# Antibody substitutions against the bacterial transcriptional repressor MprA

Target, MprA: MKIEDEIKGEGFMSVQHKLRVNLSFTHGWTYERMQQFFAGYDLTAQQYTVLRILRGAFPLSYTTSQILDRMAEKNAGVSRMVDRLQKKELVIKEVSSKDKRLVDVTISYKGHALCERIDEEIKELDNIYNNLSLEEMDQLNDLLDKLRG

Starting antibody Fv, with heavy (HC) and light (LC) chains each numbered sequentially: VH: EVQLQESGPSLVKPSQTLSLTCSVTGDSVTRGAVSWIRKFPGNKLEYMGYINFFGDTYYHPSLKSRISITRDTSKNQHYLQLSSVTTEDTATYYCANNILEYWGEGTLVTVSA VL: DIVLTQSPATLSVTPGDSVSLSCRASQSVNNFFHWYQQKSHESPRLLIKYISTSFSGIPSRFSGSGSGTDFTLSINSVETEDFGMYFCQQGHNGLFTFGGGTKLEIK

The predicted pose of the binder on its target:
């Protein structure tokens, strides 16, 4: 599907203009499909990322700051995500024994089980790229890296 | 599903360093994190420590001056080192995954002169 | 450290009997509480995880219960393959400790 068809546009002023619009649209397109995948598990993609970090930390508990340190988005609302995950019984919160101002977060057994199910199916996210060959994916990665210098 | 296998010497002399390897196969998301446990004569189990997926370690306080847990993620191997051993360190040593569901077969290490 | 005290130390039974093994914690623990079986010359085998959830492939005659400081492993109609050592384990804040074990032996 050409970008012109997706935005119902009349054309672009330049190849640079088309590229800018295409990058923005394609980001939204992939993001929406990623969220649809995790919505099937009653999660957002960011909530899954929090669970994955806590599974990797286990058996050590992490504070919200330690969770944030491992997230790609450094401005994520981790405390709110932890509260929502706790409400779903996917994580356990406890007041830190070392600093009562801090909360220690650990993945629960239900959280472990959910991550195991997602791990079996997460390769399906890669199917959103199935219109490209592996060679084309490599070239696109190289061009995107080159774009940023 | 995870498989773990311990390897190393079965006999170590007092004051030397005990070195063991845990080789892990199975799902890649679980291979980065390992716990070490030992069983003494008389059936007493002691949790020694762990390394989590991010490389953070915990050592039991009774061992923390003598124990080191490391790994090589490219080889899916984890390493236990216990320095300055005595005959009281004679035990069967196990590695297990981080939630202790899957255990290796164990390896008996005897410390004697 | 949280001390786990298992009782009795030895339990002698006839195949077909139903039994309960007790584990008491020195302070309250979270739901990271497991039961293991270990036969001679074998590694520990996980039976029950998170207090009451059967691990994969474990016969239904094994069940777990409890909360706080008092935990129980129940075996309904003991079979000859069940004889051996049983250990409880807790993992509160990743500070794992094991009980001293209960030996289940034939009467």

All structures and binding outcomes here are computed predictions rather than measurements.

## Round 1

What do HC R31N, HC F54Y and LC N31D do to the starting design?

Prediction: Together they are computed to be favorable, and this variant becomes the parent for further substitutions. LC N31 only grazes target Y109, whereas LC D31 hydrogen-bonds to its backbone. HC Y54 keeps the phenylalanine's packing against target I53, G56, A57, Y62 and R70, and HC position 31 has no stable contact before or after. Elsewhere, LC T53 settles against target Y109, and HC D27 no longer lies near the like-charged target D119. These changes may all help, but no single substitution can be credited.

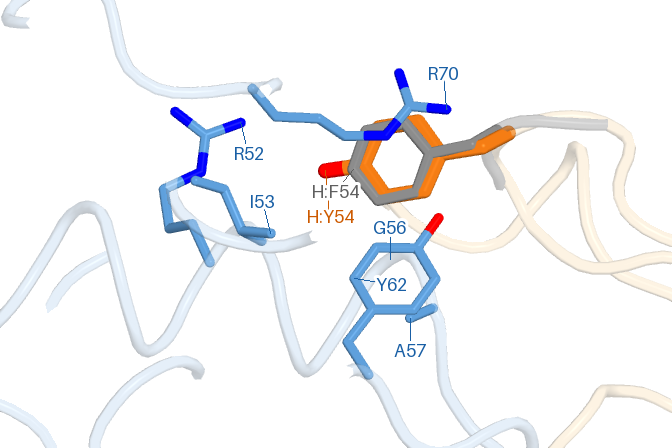
HC F54Y, with the old side chain in gray, the new one in orange, and target R52, I53, G56, A57, Y62 and R70 in blue. These views use one predicted model apiece and draw its polar contacts as dashes; a bond that most other predictions lack is treated as absent in the text.

## Round 2

How does LC Y50V, in CDR-L2, compare with the parent?

Prediction: It ranks about the same, so the parent stays. Valine rests against target Y109 as tyrosine does, suggesting that this contact needs no aromatic ring. Other changes may offset each other: for example, HC Y54 gains a hydrogen bond to the target I53 backbone while HC D56 loses its bond to target Y62.

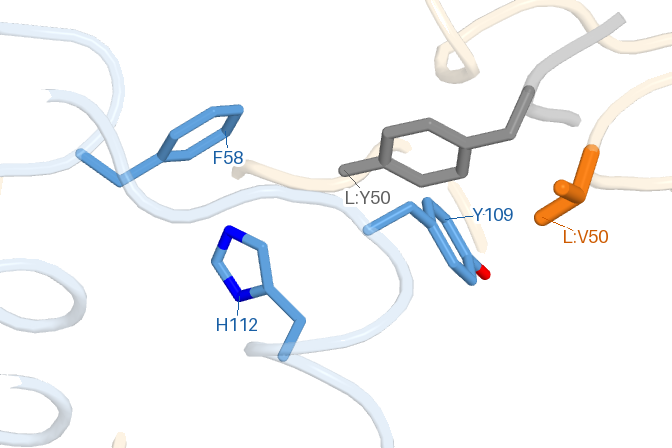
LC Y50V beside target F58, Y109 and H112.

## Round 3

What is the effect of LC T53G, in the same loop?

Prediction: Predicted binding is essentially unchanged, and the substitution is not kept. Glycine gives up the threonine's packing on target Y109, and LC N93 loses its hydrogen bond to target E94. Neither contact appears to contribute much.

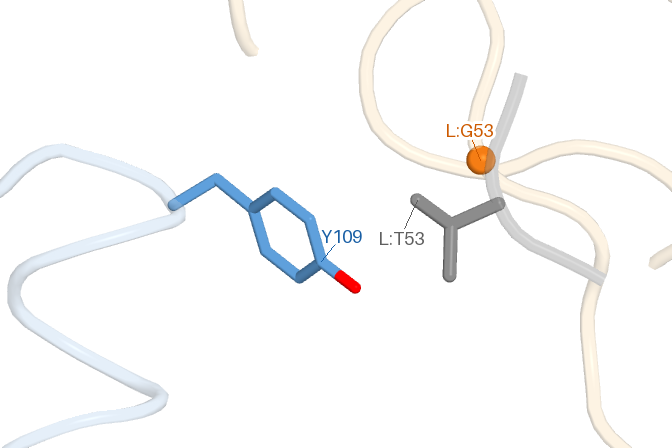
LC T53G beside target Y109.

## Round 4

How does the design respond to HC D56R, in CDR-H2?

Prediction: It ranks far worse, and the parent is retained. The aspartate lies against target L60 and hydrogen-bonds to target Y62. With arginine, the complex cannot be modelled reliably, so its contacts are unknown. A long, positive side chain plausibly suits this spot poorly, since target R70 is nearby.

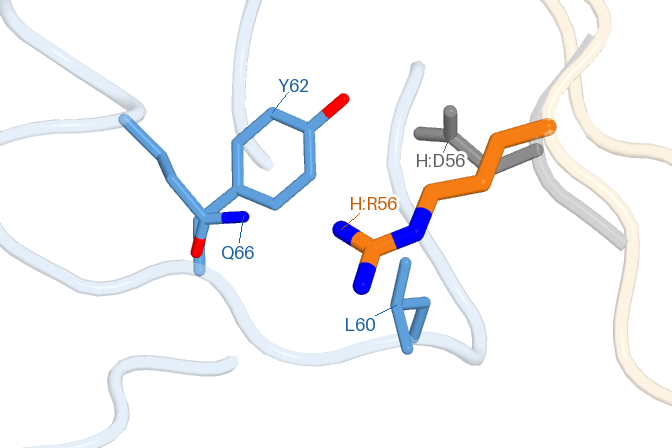
HC D56R, overlaid on the parent's pose, with target L60, Y62 and Q66.

## Round 5

What follows from combining HC Y54Q, LC D31N and LC Y50H?

Prediction: The combination is computed to be highly unfavorable and is dropped. In the parent, HC Y54 covers the patch around target G56 and A57, LC D31 bonds to the backbone of target Y109, and LC Y50 leans on that same residue. The variant has no dependable placement to compare. Trading the broad HC Y54 ring for a flexible, polar glutamine may be costly, though its effect is not isolated.

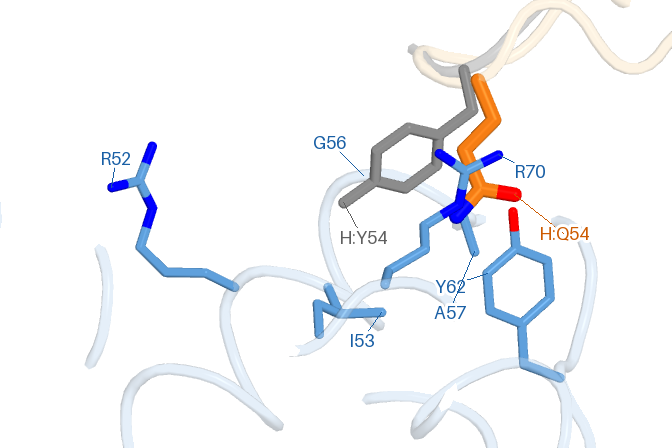
HC Y54Q, overlaid on the parent's pose, with target R52, I53, G56, A57, Y62 and R70.

## Round 6

Where does HC D56E rank against the parent?

Prediction: It ranks better and becomes the new parent. Glutamate preserves the negative charge, the contact with target L60 and the hydrogen bond to target Y62, and it now packs against that tyrosine too. Nearby, HC Y54 gains a hydrogen bond to the target I53 backbone. The extra methylene probably lets the acid fit this surface more closely.

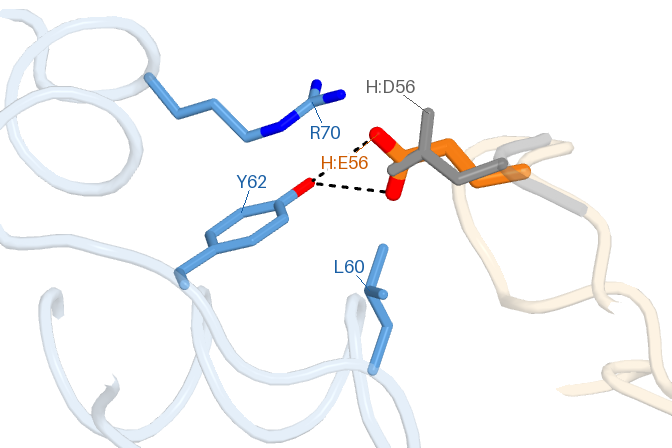
HC D56E beside target L60, Y62 and R70.

## Round 7

What happens with HC Y50H, LC N30E and LC G94S?

Prediction: Predicted binding is much weaker, so none is carried forward. In CDR-H2, HC Y50 spans target P59 and L60, but histidine reaches only the proline. LC N30 merely brushes target I92, while LC E30 puts a negative charge near target E94. LC S94 turns a slight contact with target P59 into a hydrogen bond to its backbone. Losses elsewhere include HC E56 packing on target L60 and the LC D31 bond to target Y109. Reduced packing and charge repulsion may together outweigh the new bond.

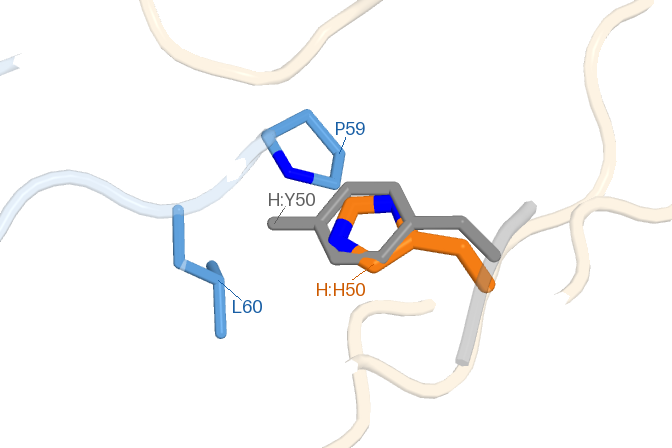
HC Y50H beside target P59 and L60.

## Round 8

How does LC G94L, in CDR-L3, fare alone?

Prediction: It is computed to be unfavorable, and the parent stands. Glycine hardly meets target P59, whereas leucine packs against both target P59 and L60. LC T53 also gains a hydrogen bond to target Y109. However, LC K49 comes away from that tyrosine, and target E94 loses its packing with LC H92 and its hydrogen bond with LC N93. The added bulk seems to unsettle other light-chain contacts.

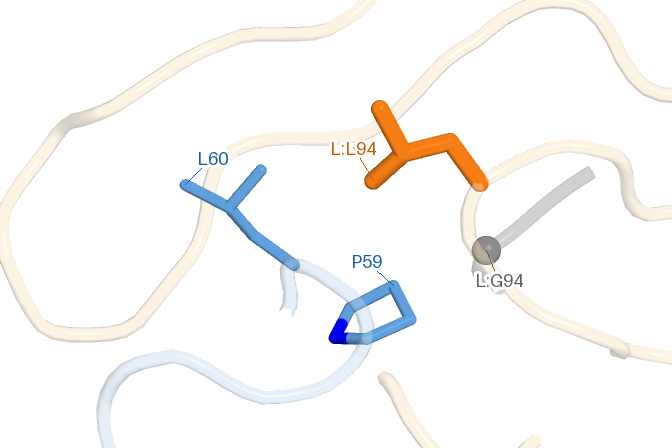
LC G94L beside target P59 and L60.

## Round 9

What do HC Y50F, HC Y54T and HC E56L, all in CDR-H2, do together?

Prediction: The variant ranks far worse and is discarded. The parent's residues cover target G56, A57, P59, L60, Y62 and R70, with hydrogen bonds from HC Y54 to the target I53 backbone and from HC E56 to target Y62. No trustworthy binding arrangement emerges for the variant. It gives up a hydroxyl, an aromatic ring and a negative charge at once, so the cause cannot be assigned.

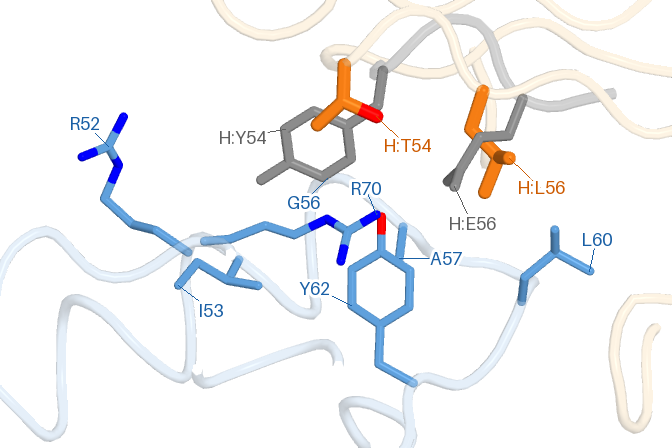
HC Y54T and HC E56L with target R52, I53, G56, A57, L60, Y62 and R70.

## Round 10

What is the outcome of HC Y58E, HC I99M and LC H92R?

Prediction: Predicted binding is stronger, and all three pass into the new parent. In CDR-H3, HC M99 keeps the isoleucine's contact with target F58 and extends to target H112. LC R92 still packs on target E94 but replaces the histidine's hydrogen bond with a salt bridge. HC E58 just skims target L60, where tyrosine has no lasting contact. Elsewhere, HC Y50 gains a bond to the target L60 backbone, while HC Y54 loses its bond to target I53 and its packing on target Y62. Longer reach and charge pairing are plausible benefits, though neither is tested alone.

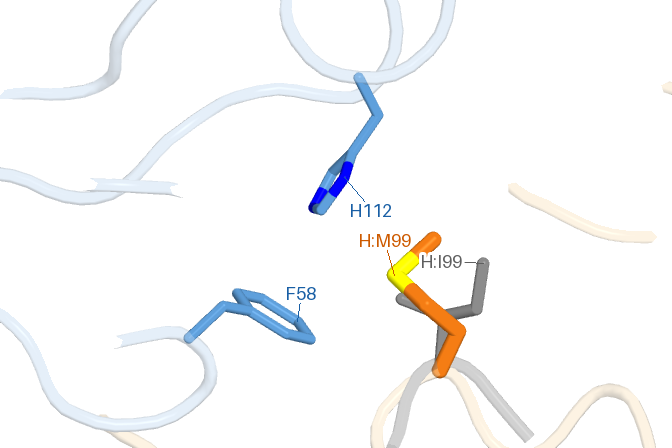
HC I99M beside target F58 and H112.

## Round 11

What does HC Y54F, a return to the starting residue, do?

Prediction: It is computed to be neutral, and the parent keeps its tyrosine. Phenylalanine likewise covers target I53, G56, A57 and R70, and adds target Y62. The ring, more than the hydroxyl, appears to be what counts here.

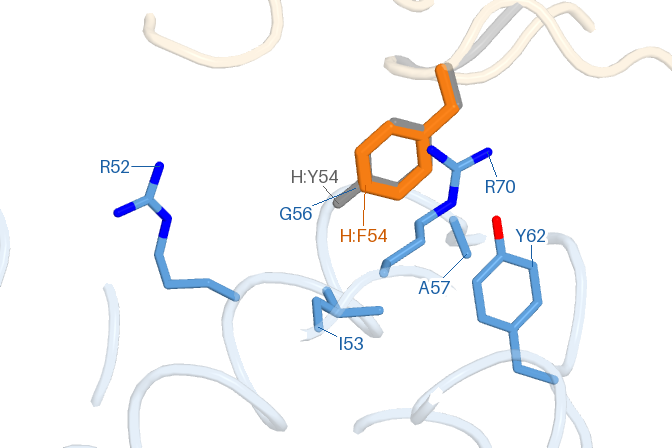
HC Y54F among target R52, I53, G56, A57, Y62 and R70.

## Round 12

How do HC Y54D, HC E56K and HC N98I affect the design?

Prediction: They are computed to be strongly unfavorable and are not kept. HC D54 hydrogen-bonds to the backbone at target G56 and A57 but lacks the ring's contacts with target I53 and R70. HC K56 sets a positive charge by target R70, where the parent's glutamate forms a salt bridge. HC I98 packs on target F58 and P59 without the asparagine's hydrogen bond to the target F58 backbone. The antibody also shifts, and HC Y50 lets go of target L60. Repulsion, lost packing and lost hydrogen bonding could each contribute.

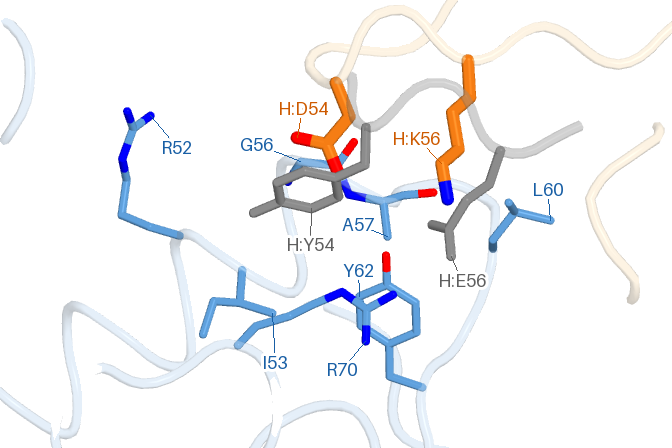
HC Y54D and HC E56K with target R52, I53, G56, A57, L60, Y62 and R70.

## Round 13

Where does a variant with HC E58Y, HC N98L and LC T53R rank?

Prediction: It ranks worse, leaving the parent in place. HC L98 lies against target F58 and P59, but its side chain cannot make the asparagine's hydrogen bond to the target backbone. HC Y58 loses a faint contact with target L60, and LC R53 packs on target Y109 as threonine does. HC Y50 also loses its bond to the target L60 backbone. Poorer hydrogen bonding to this target loop may explain the result, although HC Y54 and LC G94 gain bonds, so the contacts are not conclusive.

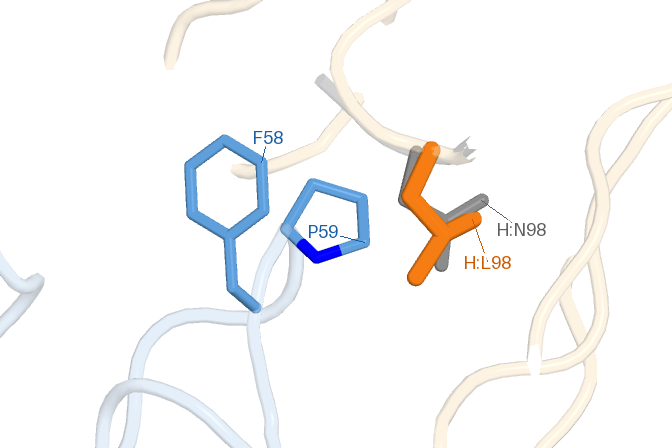
HC N98L beside target F58 and P59.

## Round 14

What results from HC F53L, HC E56K and LC T53I?

Prediction: Predicted binding is weaker, and the parent is unchanged. HC L53 preserves the packing and backbone hydrogen bond with target G56, and LC I53 stays against target Y109. HC K56, however, only brushes target L60, giving up the glutamate's packing, its hydrogen bond to target Y62 and its salt bridge with target R70. HC Y50 again loses its bond to target L60. The charge reversal is the likeliest cause, in line with HC D56R.

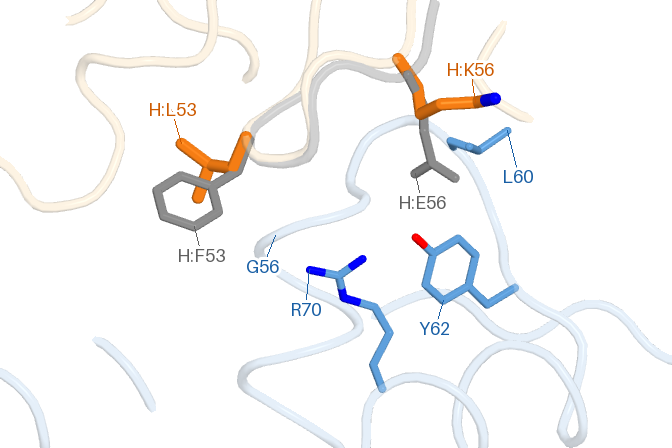
HC E56K and HC F53L with target G56, L60, Y62 and R70.

## The resulting design

The best design is the one from round 10, which ranks far better than the start and has a confidently predicted interface. It carries HC R31N, F54Y, D56E, Y58E and I99M, with LC N31D and H92R.

Final sequence: VH: EVQLQESGPSLVKPSQTLSLTCSVTGDSVTNGAVSWIRKFPGNKLEYMGYINFYGETEYHPSLKSRISITRDTSKNQHYLQLSSVTTEDTATYYCANNMLEYWGEGTLVTVSA VL: DIVLTQSPATLSVTPGDSVSLSCRASQSVNDFFHWYQQKSHESPRLLIKYISTSFSGIPSRFSGSGSGTDFTLSINSVETEDFGMYFCQQGRNGLFTFGGGTKLEIK

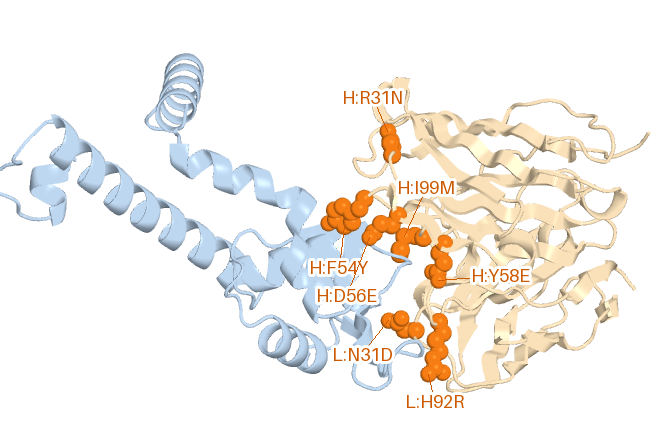
The whole final complex, with the target in pale blue, the antibody in pale orange and side chains that differ from the start as orange spheres.

## What MprA wants from a binder

The predictions favor a grip on target G56 through Y62, where a helix gives way to a loop. HC Y50, N52, F53 and N98 hydrogen-bond to its backbone, while HC M99, LC F32 and LC F96 pack around target F58. HC position 54 appears to suit an aromatic ring, either tyrosine or phenylalanine. The clearest preference is for an acid at HC position 56, ideally glutamate, facing target Y62 and R70.

Around this core, the favored design has HC M99 reaching target H112, LC R92 pairing with target E94 and LC D31 bonding to the target Y109 backbone, though each arrives alongside other substitutions. LC positions 50 and 53 tolerate smaller residues.

The predictions argue against a positive charge at HC position 56 and a bulky leucine at LC position 94. On the less certain evidence of combined substitutions, they also disfavor nonaromatic polar residues at HC position 54, aliphatic replacements for HC N98, replacing HC Y50, and an acid at LC position 30 near target E94.